# A minibinder against a Paenibacillus transglutaminase-like enzyme

The starting design is a 64-residue minibinder that lays its sixth β-strand alongside a strand of its target, a transglutaminase-like enzyme from Paenibacillus.

Target sequence: MNYYQQLITGESKEYVVPVFRWIDKMKILAITLTALQAYKKKGARHLLHRLQGISPIRKIRFDNATQSLLFARNICVFAQMIINYKNPQAICLERASVICTALRSMGLPAQVIIGRKASANSASDYDFHAWVELDGSPVNDFFSNKTHFMEIERLPS

Starting binder: SIGLKAAAYMDILYIRVSFPDGSIELREVPLDFSKDSEDVLVNDDYSVHIRYEGDYVRVRLVRN

In silico complex, binder last:
């Protein structure tokens, strides 16, 4: 394994950790609450169509993809706490739309995935699910969504 | 061969040090941005040096 491959694989004696500071938390709190209200008033499609145009409040440097995924999952837990406080009955589409809004507001190129259950036997057997991915890795919903759901839409594309 | 990983969650810095013999040392350090730096003992031979750099925390494994 050459020098560059060792750097890419991520085992090192120094680690730089981006921190989700208090100021960022206050801004994300406001963004999350606003997104929840916008979902309630205007629906999921409004939030989903605005994802591409979100101006990030911070530009974060990551040493590797694992670090960025862990940072995204930390933001996701924070946003989920806010969602659960304001609307504990929020469905997966609402949660994914709001979480993705929060992640993109922090400069992470997260996407909402909409999938449906694979079914060979009935048109009435349509179950839809929505979750958030960063670079193809799930950020929320830690179950094996790709083995249970067929992706039908990814936003932003 | 010695591995260092770290993540911050809810203002706690979680540090994992892995050694060639397979042993793993874990530390949980409250983030305190009033400090410039701090050290956390891992074992007789190593400590973790933590430097607070604005929106980032630099974590470095240092030999005692």

Binder residues Asp55, Val57, Val59 and Leu61 form a ladder of backbone hydrogen bonds with target residues Val19, Val17, Tyr15 and Lys13, respectively. Binder Leu31 and Phe33 gather around target Val19, while Tyr56 rests on target Val16 and Pro18. From the binder's first strand, Tyr9 reaches Asn74 on a target helix.

All structures and binding changes here are computed predictions, unconfirmed by measurement. Each mutant is compared with the parent, the best design so far.

## The paired strands and their neighbours

Once V57Q is in the sequence, predicted affinity is far lower. In the parent, Val57 of strand 6 pairs with the backbone of target Val17 and leans against target Val19. The mutant cannot be placed on the target with confidence, so its contacts are unknown. A compact, β-branched side chain probably suits this site better than a longer, polar one.

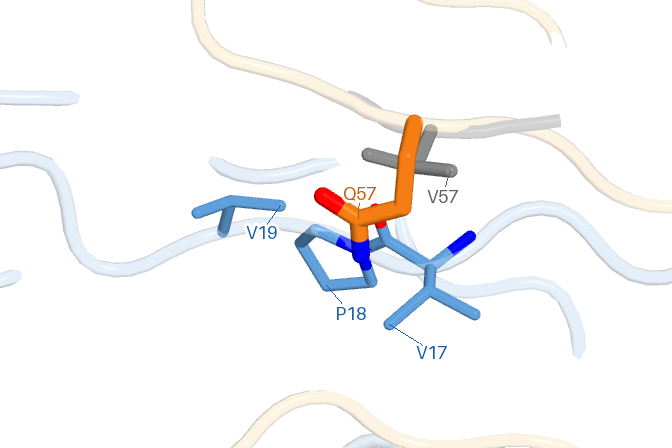
V57Q laid onto the parent's pose, with the old side chain gray, the new one orange, and target Val17, Pro18 and Val19 blue. Each close-up shows one of several predicted models, with close polar atoms joined by dashes; only those that persist from model to model count as bonds in the text.

The computed read on L4F is probably no real difference in affinity. Leu4, in strand 1, lies against target Lys13, Glu14 and Tyr15. Phenylalanine gives up Glu14, keeps the others and adds a backbone hydrogen bond with Tyr15. The exchange appears roughly even, and leucine stays.

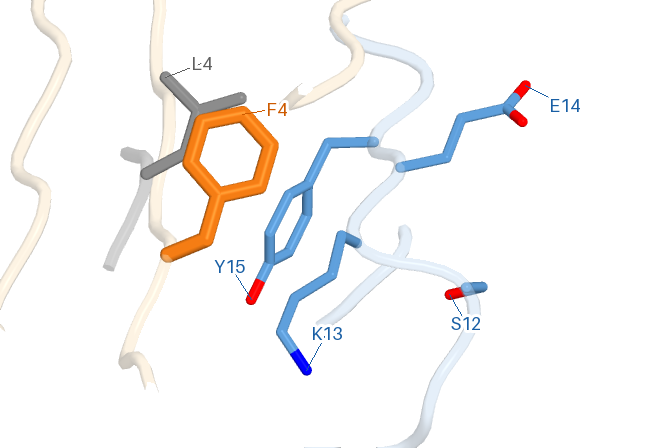
L4F beside target Ser12, Lys13, Glu14 and Tyr15.

For D55E, the predicted verdict is inconsequential. Asp55 sits in the loop before strand 6, touching target Arg58 but also close to the like charge of target Asp24. Glutamate preserves the backbone hydrogen bonds, escapes that close approach and forms a salt bridge with target Arg58. Better charge pairing apparently buys little here, and the parent keeps aspartate.

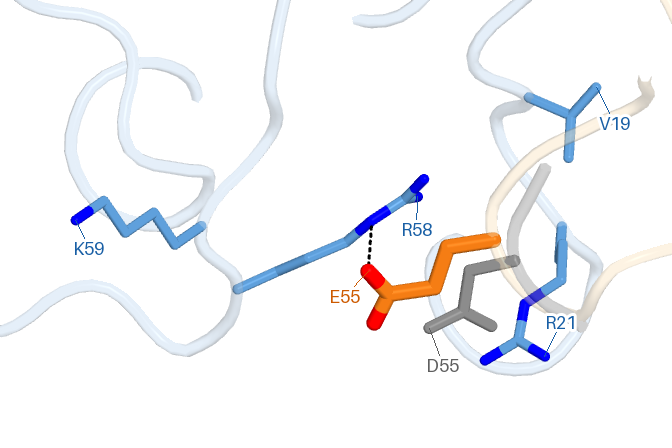
D55E with target Val19, Arg21, Arg58 and Lys59.

## The helix around target Asn74

The thing to know about M10N is that it strengthens the modelled interaction. Met10, in the loop after strand 1, has no consistent partner on the target, whereas Asn10 makes a backbone hydrogen bond with target Asn74. Asparagine is common in turns and may help the loop adopt a suitable shape. M10N joins the parent.

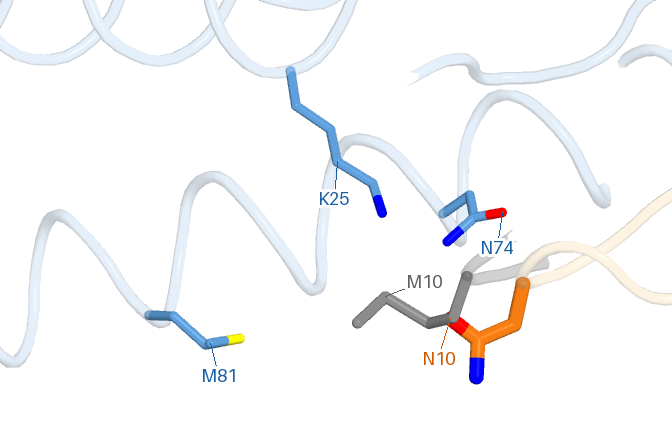
M10N with target Lys25, Asn74 and Met81.

Applied to this new parent, Y9D is predicted to be highly detrimental to binding. Tyr9 now spans target Leu70, Arg73 and Asn74, but aspartate reaches only Asn74. Binder Ala7 also leaves target Gln67, Asn10 loses its hydrogen bond, and binder Arg58 comes near the like charge of target Arg61. A short, charged group seems unable to replace the ring's broad surface.

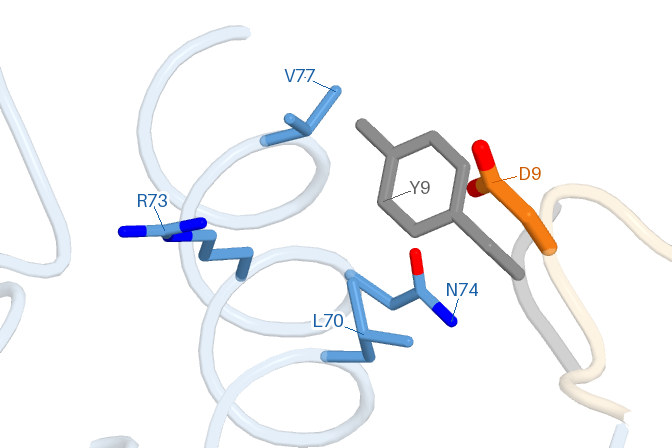
Y9D facing target Leu70, Arg73, Asn74 and Val77.

With Y9K in place, affinity is expected to be lower. Despite its length, lysine also holds only target Asn74. Binder Ala8 gains a backbone hydrogen bond there, but Asn10 loses its own, and Ala6 and Ala7 let go of target Gln67. Binder Arg58 again nears target Arg61. Both charges fall short, which suggests that the missing ring is the problem.

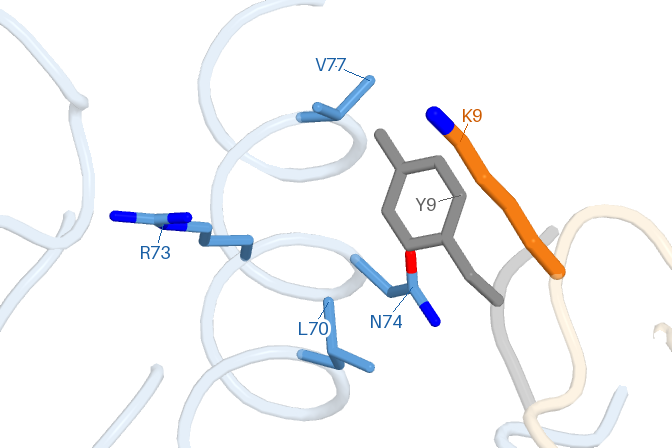
Y9K facing target Leu70, Arg73, Asn74 and Val77.

## The target strand from Tyr15 to Val19

The prediction for V57Y reads as a large loss in affinity. Tyrosine keeps valine's backbone pairing and its contact with target Val19, and adds packing against target Val17. Around it, however, binder Leu31 loses target Val19, and Phe33 and Gly54 lose target Arg21, which now forms a salt bridge with binder Asp55. The ring probably crowds its neighbours. Like glutamine, it may be too long for a site that fits valine.

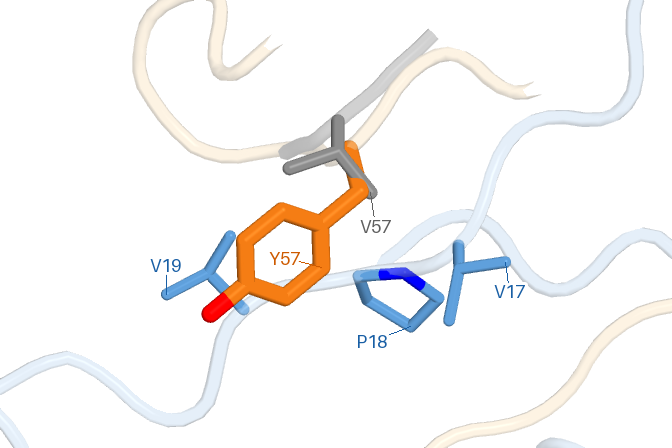
V57Y against target Val17, Pro18 and Val19.

On V59Y, the computed verdict is beneficial. Val59 contributes only its backbone pairing with target Tyr15. Tyrosine retains this and spreads across target Tyr15, Val16 and Val17. Elsewhere, binder Arg51 gains a salt bridge with target Glu14 and Leu61 a backbone hydrogen bond with target Ser12, although Asn10 loses its bond to target Asn74.

The same substitution thus has opposite effects two residues apart, probably because position 59 has room to fill. V59Y is carried forward with M10N.

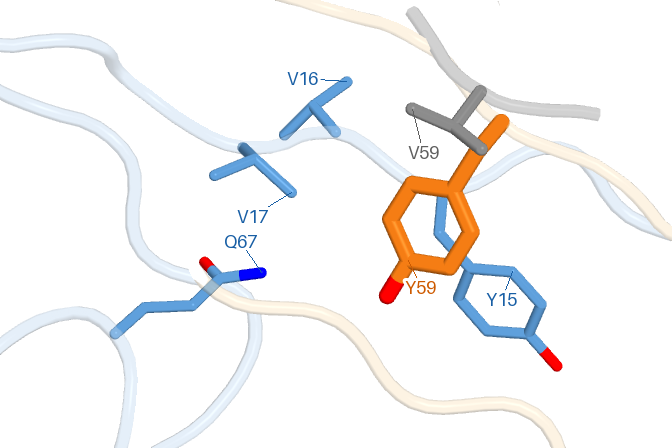
V59Y with target Tyr15, Val16, Val17 and Gln67.

What to know about L31Y is that it leaves the predicted interaction about where it was. Either side chain at this loop position rests on target Val19. The ring and hydroxyl find no additional partner, and leucine is retained.

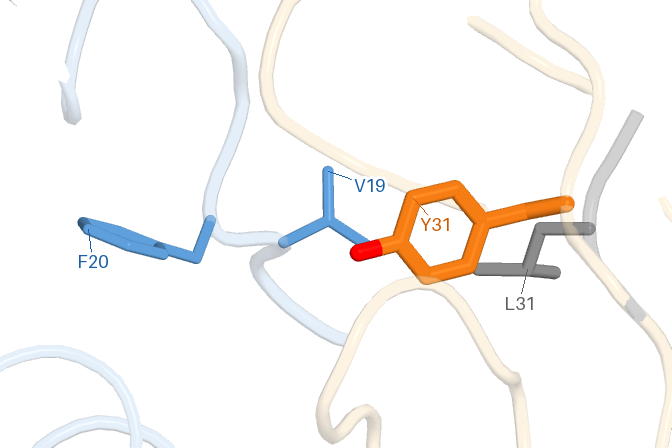
L31Y near target Val19 and Phe20.

## The helix face and the surroundings of target Glu14

In this binder, Y9L is predicted to be very harmful to binding. Where tyrosine covers target Leu70, Arg73 and Asn74, leucine merely grazes Asn74. Hydrophobicity alone therefore seems insufficient without the reach and flat face of the ring.

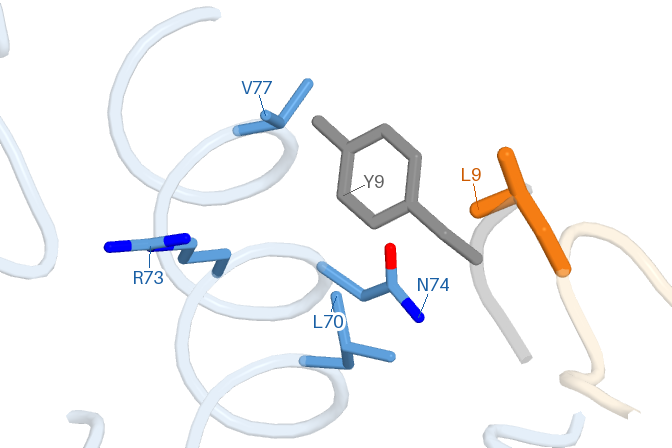
Y9L facing target Leu70, Arg73, Asn74 and Val77.

Once A7I is introduced, modelled affinity falls. Ala7, in strand 1, nestles against target Thr66 and Gln67, while isoleucine meets target Leu70 instead. Binder Ala6 loses its backbone hydrogen bond to target Gln67, Tyr9 loses target Arg73, and binder Val57 replaces Leu13 in packing against target Val17. The extra bulk probably keeps the strand from seating closely on the helix.

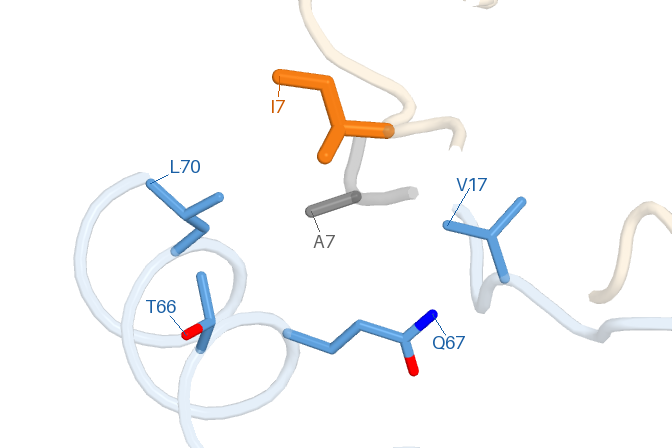
A7I among target Val17, Thr66, Gln67 and Leu70.

The computed read on Y9R is a steep loss in affinity. Of tyrosine's partners, arginine keeps only target Asn74. Binder Ala6 and Ala7 lose target Gln67 and Tyr59 loses target Val16, although Asp55 gains packing and a salt bridge with target Arg21. Even a long side chain with a planar tip appears to be a poor substitute for the aromatic ring.

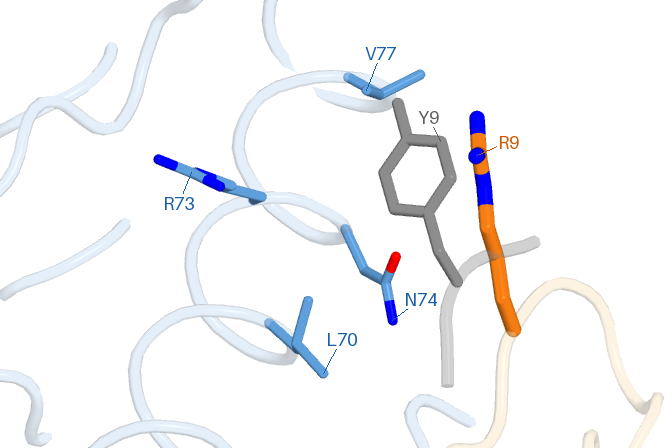
Y9R facing target Leu70, Arg73, Asn74 and Val77.

For R60W, the predicted verdict is strongly detrimental. Arg60, in strand 6, lies against target Glu14, and so does tryptophan. The losses are nearby: binder Arg51 no longer bridges to Glu14, and Leu61 drops its backbone hydrogen bond with target Ser12. A bulky, neutral ring may disturb an arrangement that a flexible, positive side chain supports.

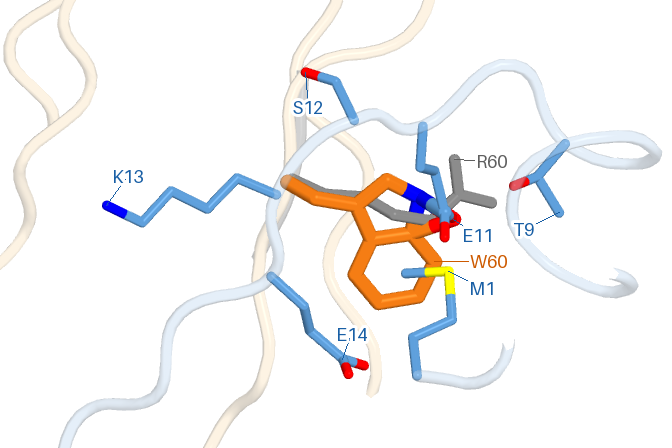
R60W with target Glu11, Ser12, Lys13 and Glu14 among the residues drawn.

The point about A7Q is that it weakens the modelled interaction. Like isoleucine, glutamine trades target Thr66 and Gln67 for Leu70, and binder Ala6, Tyr9 and Leu13 suffer the same losses. A backbone hydrogen bond from Ala8 to target Asn74 and a salt bridge from Asp55 to target Arg21 do not make up the difference. Since polar and nonpolar replacements behave alike, size is the likely cause.

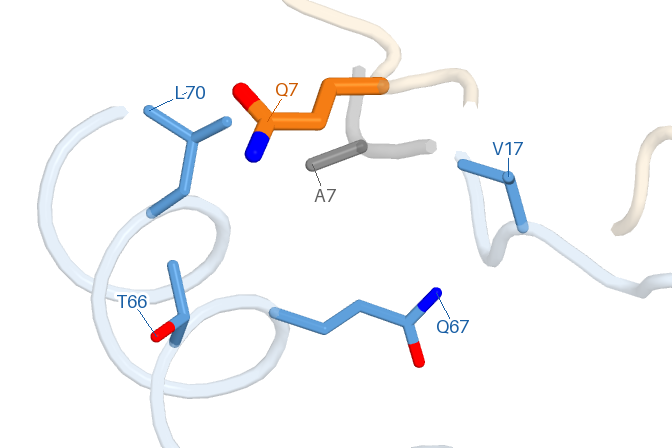
A7Q among target Val17, Thr66, Gln67 and Leu70.

Applied to the parent, R51L is predicted to be detrimental to binding. Arg51 reaches from strand 5 to form a salt bridge with target Glu14, whereas leucine makes no lasting contact. Nothing else shifts at the interface, so the lost charge pair is the simplest explanation.

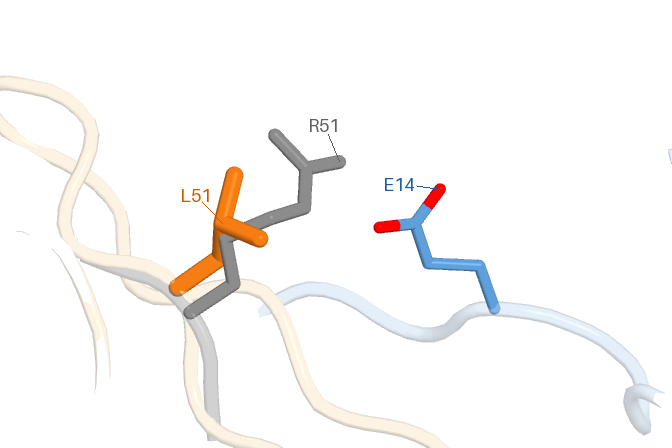
R51L opposite target Glu14.

## The binder's loops

With N10T in the sequence, expected affinity is much lower. In this parent Asn10 only brushes target Asn74, as does threonine, and the one contact lost is between binder Tyr59 and target Val16. The contacts do not explain so large a drop. Possibly the loop needs a conformation that asparagine adopts more readily than threonine or methionine.

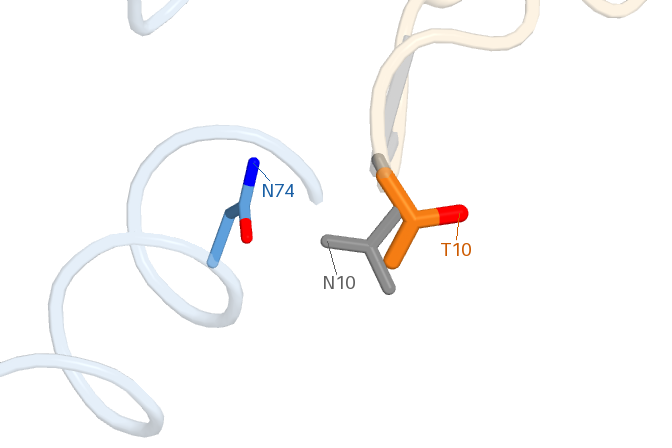
N10T beside target Asn74.

The prediction for D55L reads as a gain in affinity. Leucine keeps the backbone pairing with target Val19, removes the negative charge near target Asp24 and settles against target Arg21, Ile23 and Arg58. Binder Asn10 also regains its backbone hydrogen bond with target Asn74.

In an earlier parent, glutamate avoided Asp24 too, without predicted benefit, so nonpolar packing is the likelier source of this gain. Arginine has a hydrocarbon stem, and together with isoleucine such stems can offer a hydrophobic patch. D55L is kept.

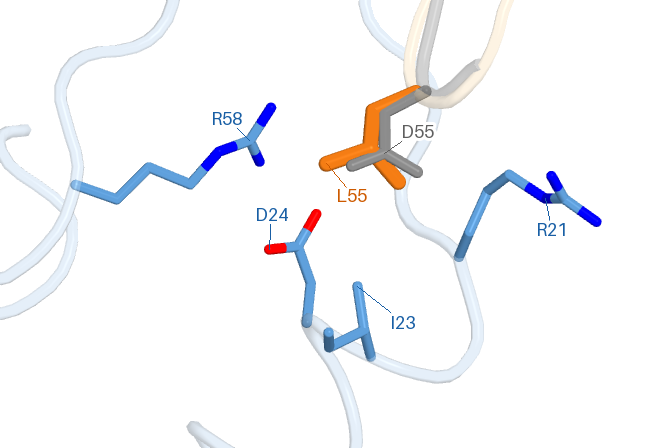
D55L among target Arg21, Ile23, Asp24 and Arg58.

## The whole interface

The best design overall is M10N+D55L+V59Y. It is predicted to bind far better than the starting design, and its interface is modelled with confidence.

Final binder: SIGLKAAAYNDILYIRVSFPDGSIELREVPLDFSKDSEDVLVNDDYSVHIRYEGLYVRYRLVRN

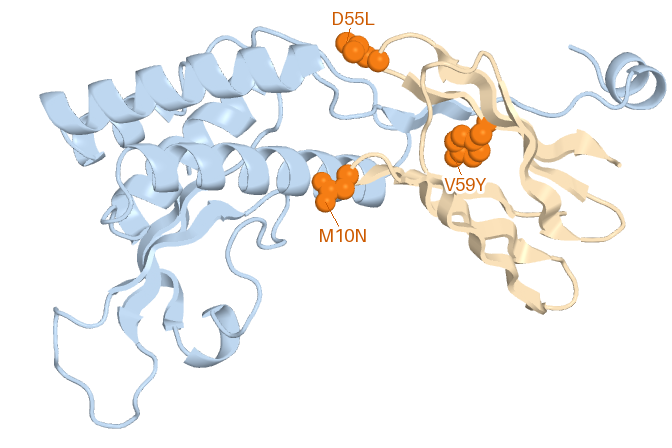
The final complex, with the target pale blue, the binder pale orange and the side chains of M10N+D55L+V59Y as orange spheres.

Against this target, the predictions favor a binder strand that pairs with the backbone of target Tyr15, Val17 and Val19. Along that stretch of the binder, they favor a nonpolar leucine at 55, a compact valine at 57 and a broad tyrosine at 59. Facing the target helix, they favor a small alanine at binder position 7, an aromatic tyrosine at 9 and asparagine at 10. Near target Glu14, arginine is preferred at binder positions 51 and 60.

Binder Phe33 and Tyr56 also sit in the interface but are untested, while positions 4 and 31 accept an aromatic ring without predicted gain. The changes to avoid are larger side chains at 7 or 57, charged or aliphatic replacements for Tyr9, threonine at 10, and hydrophobic replacements for Arg51 or Arg60.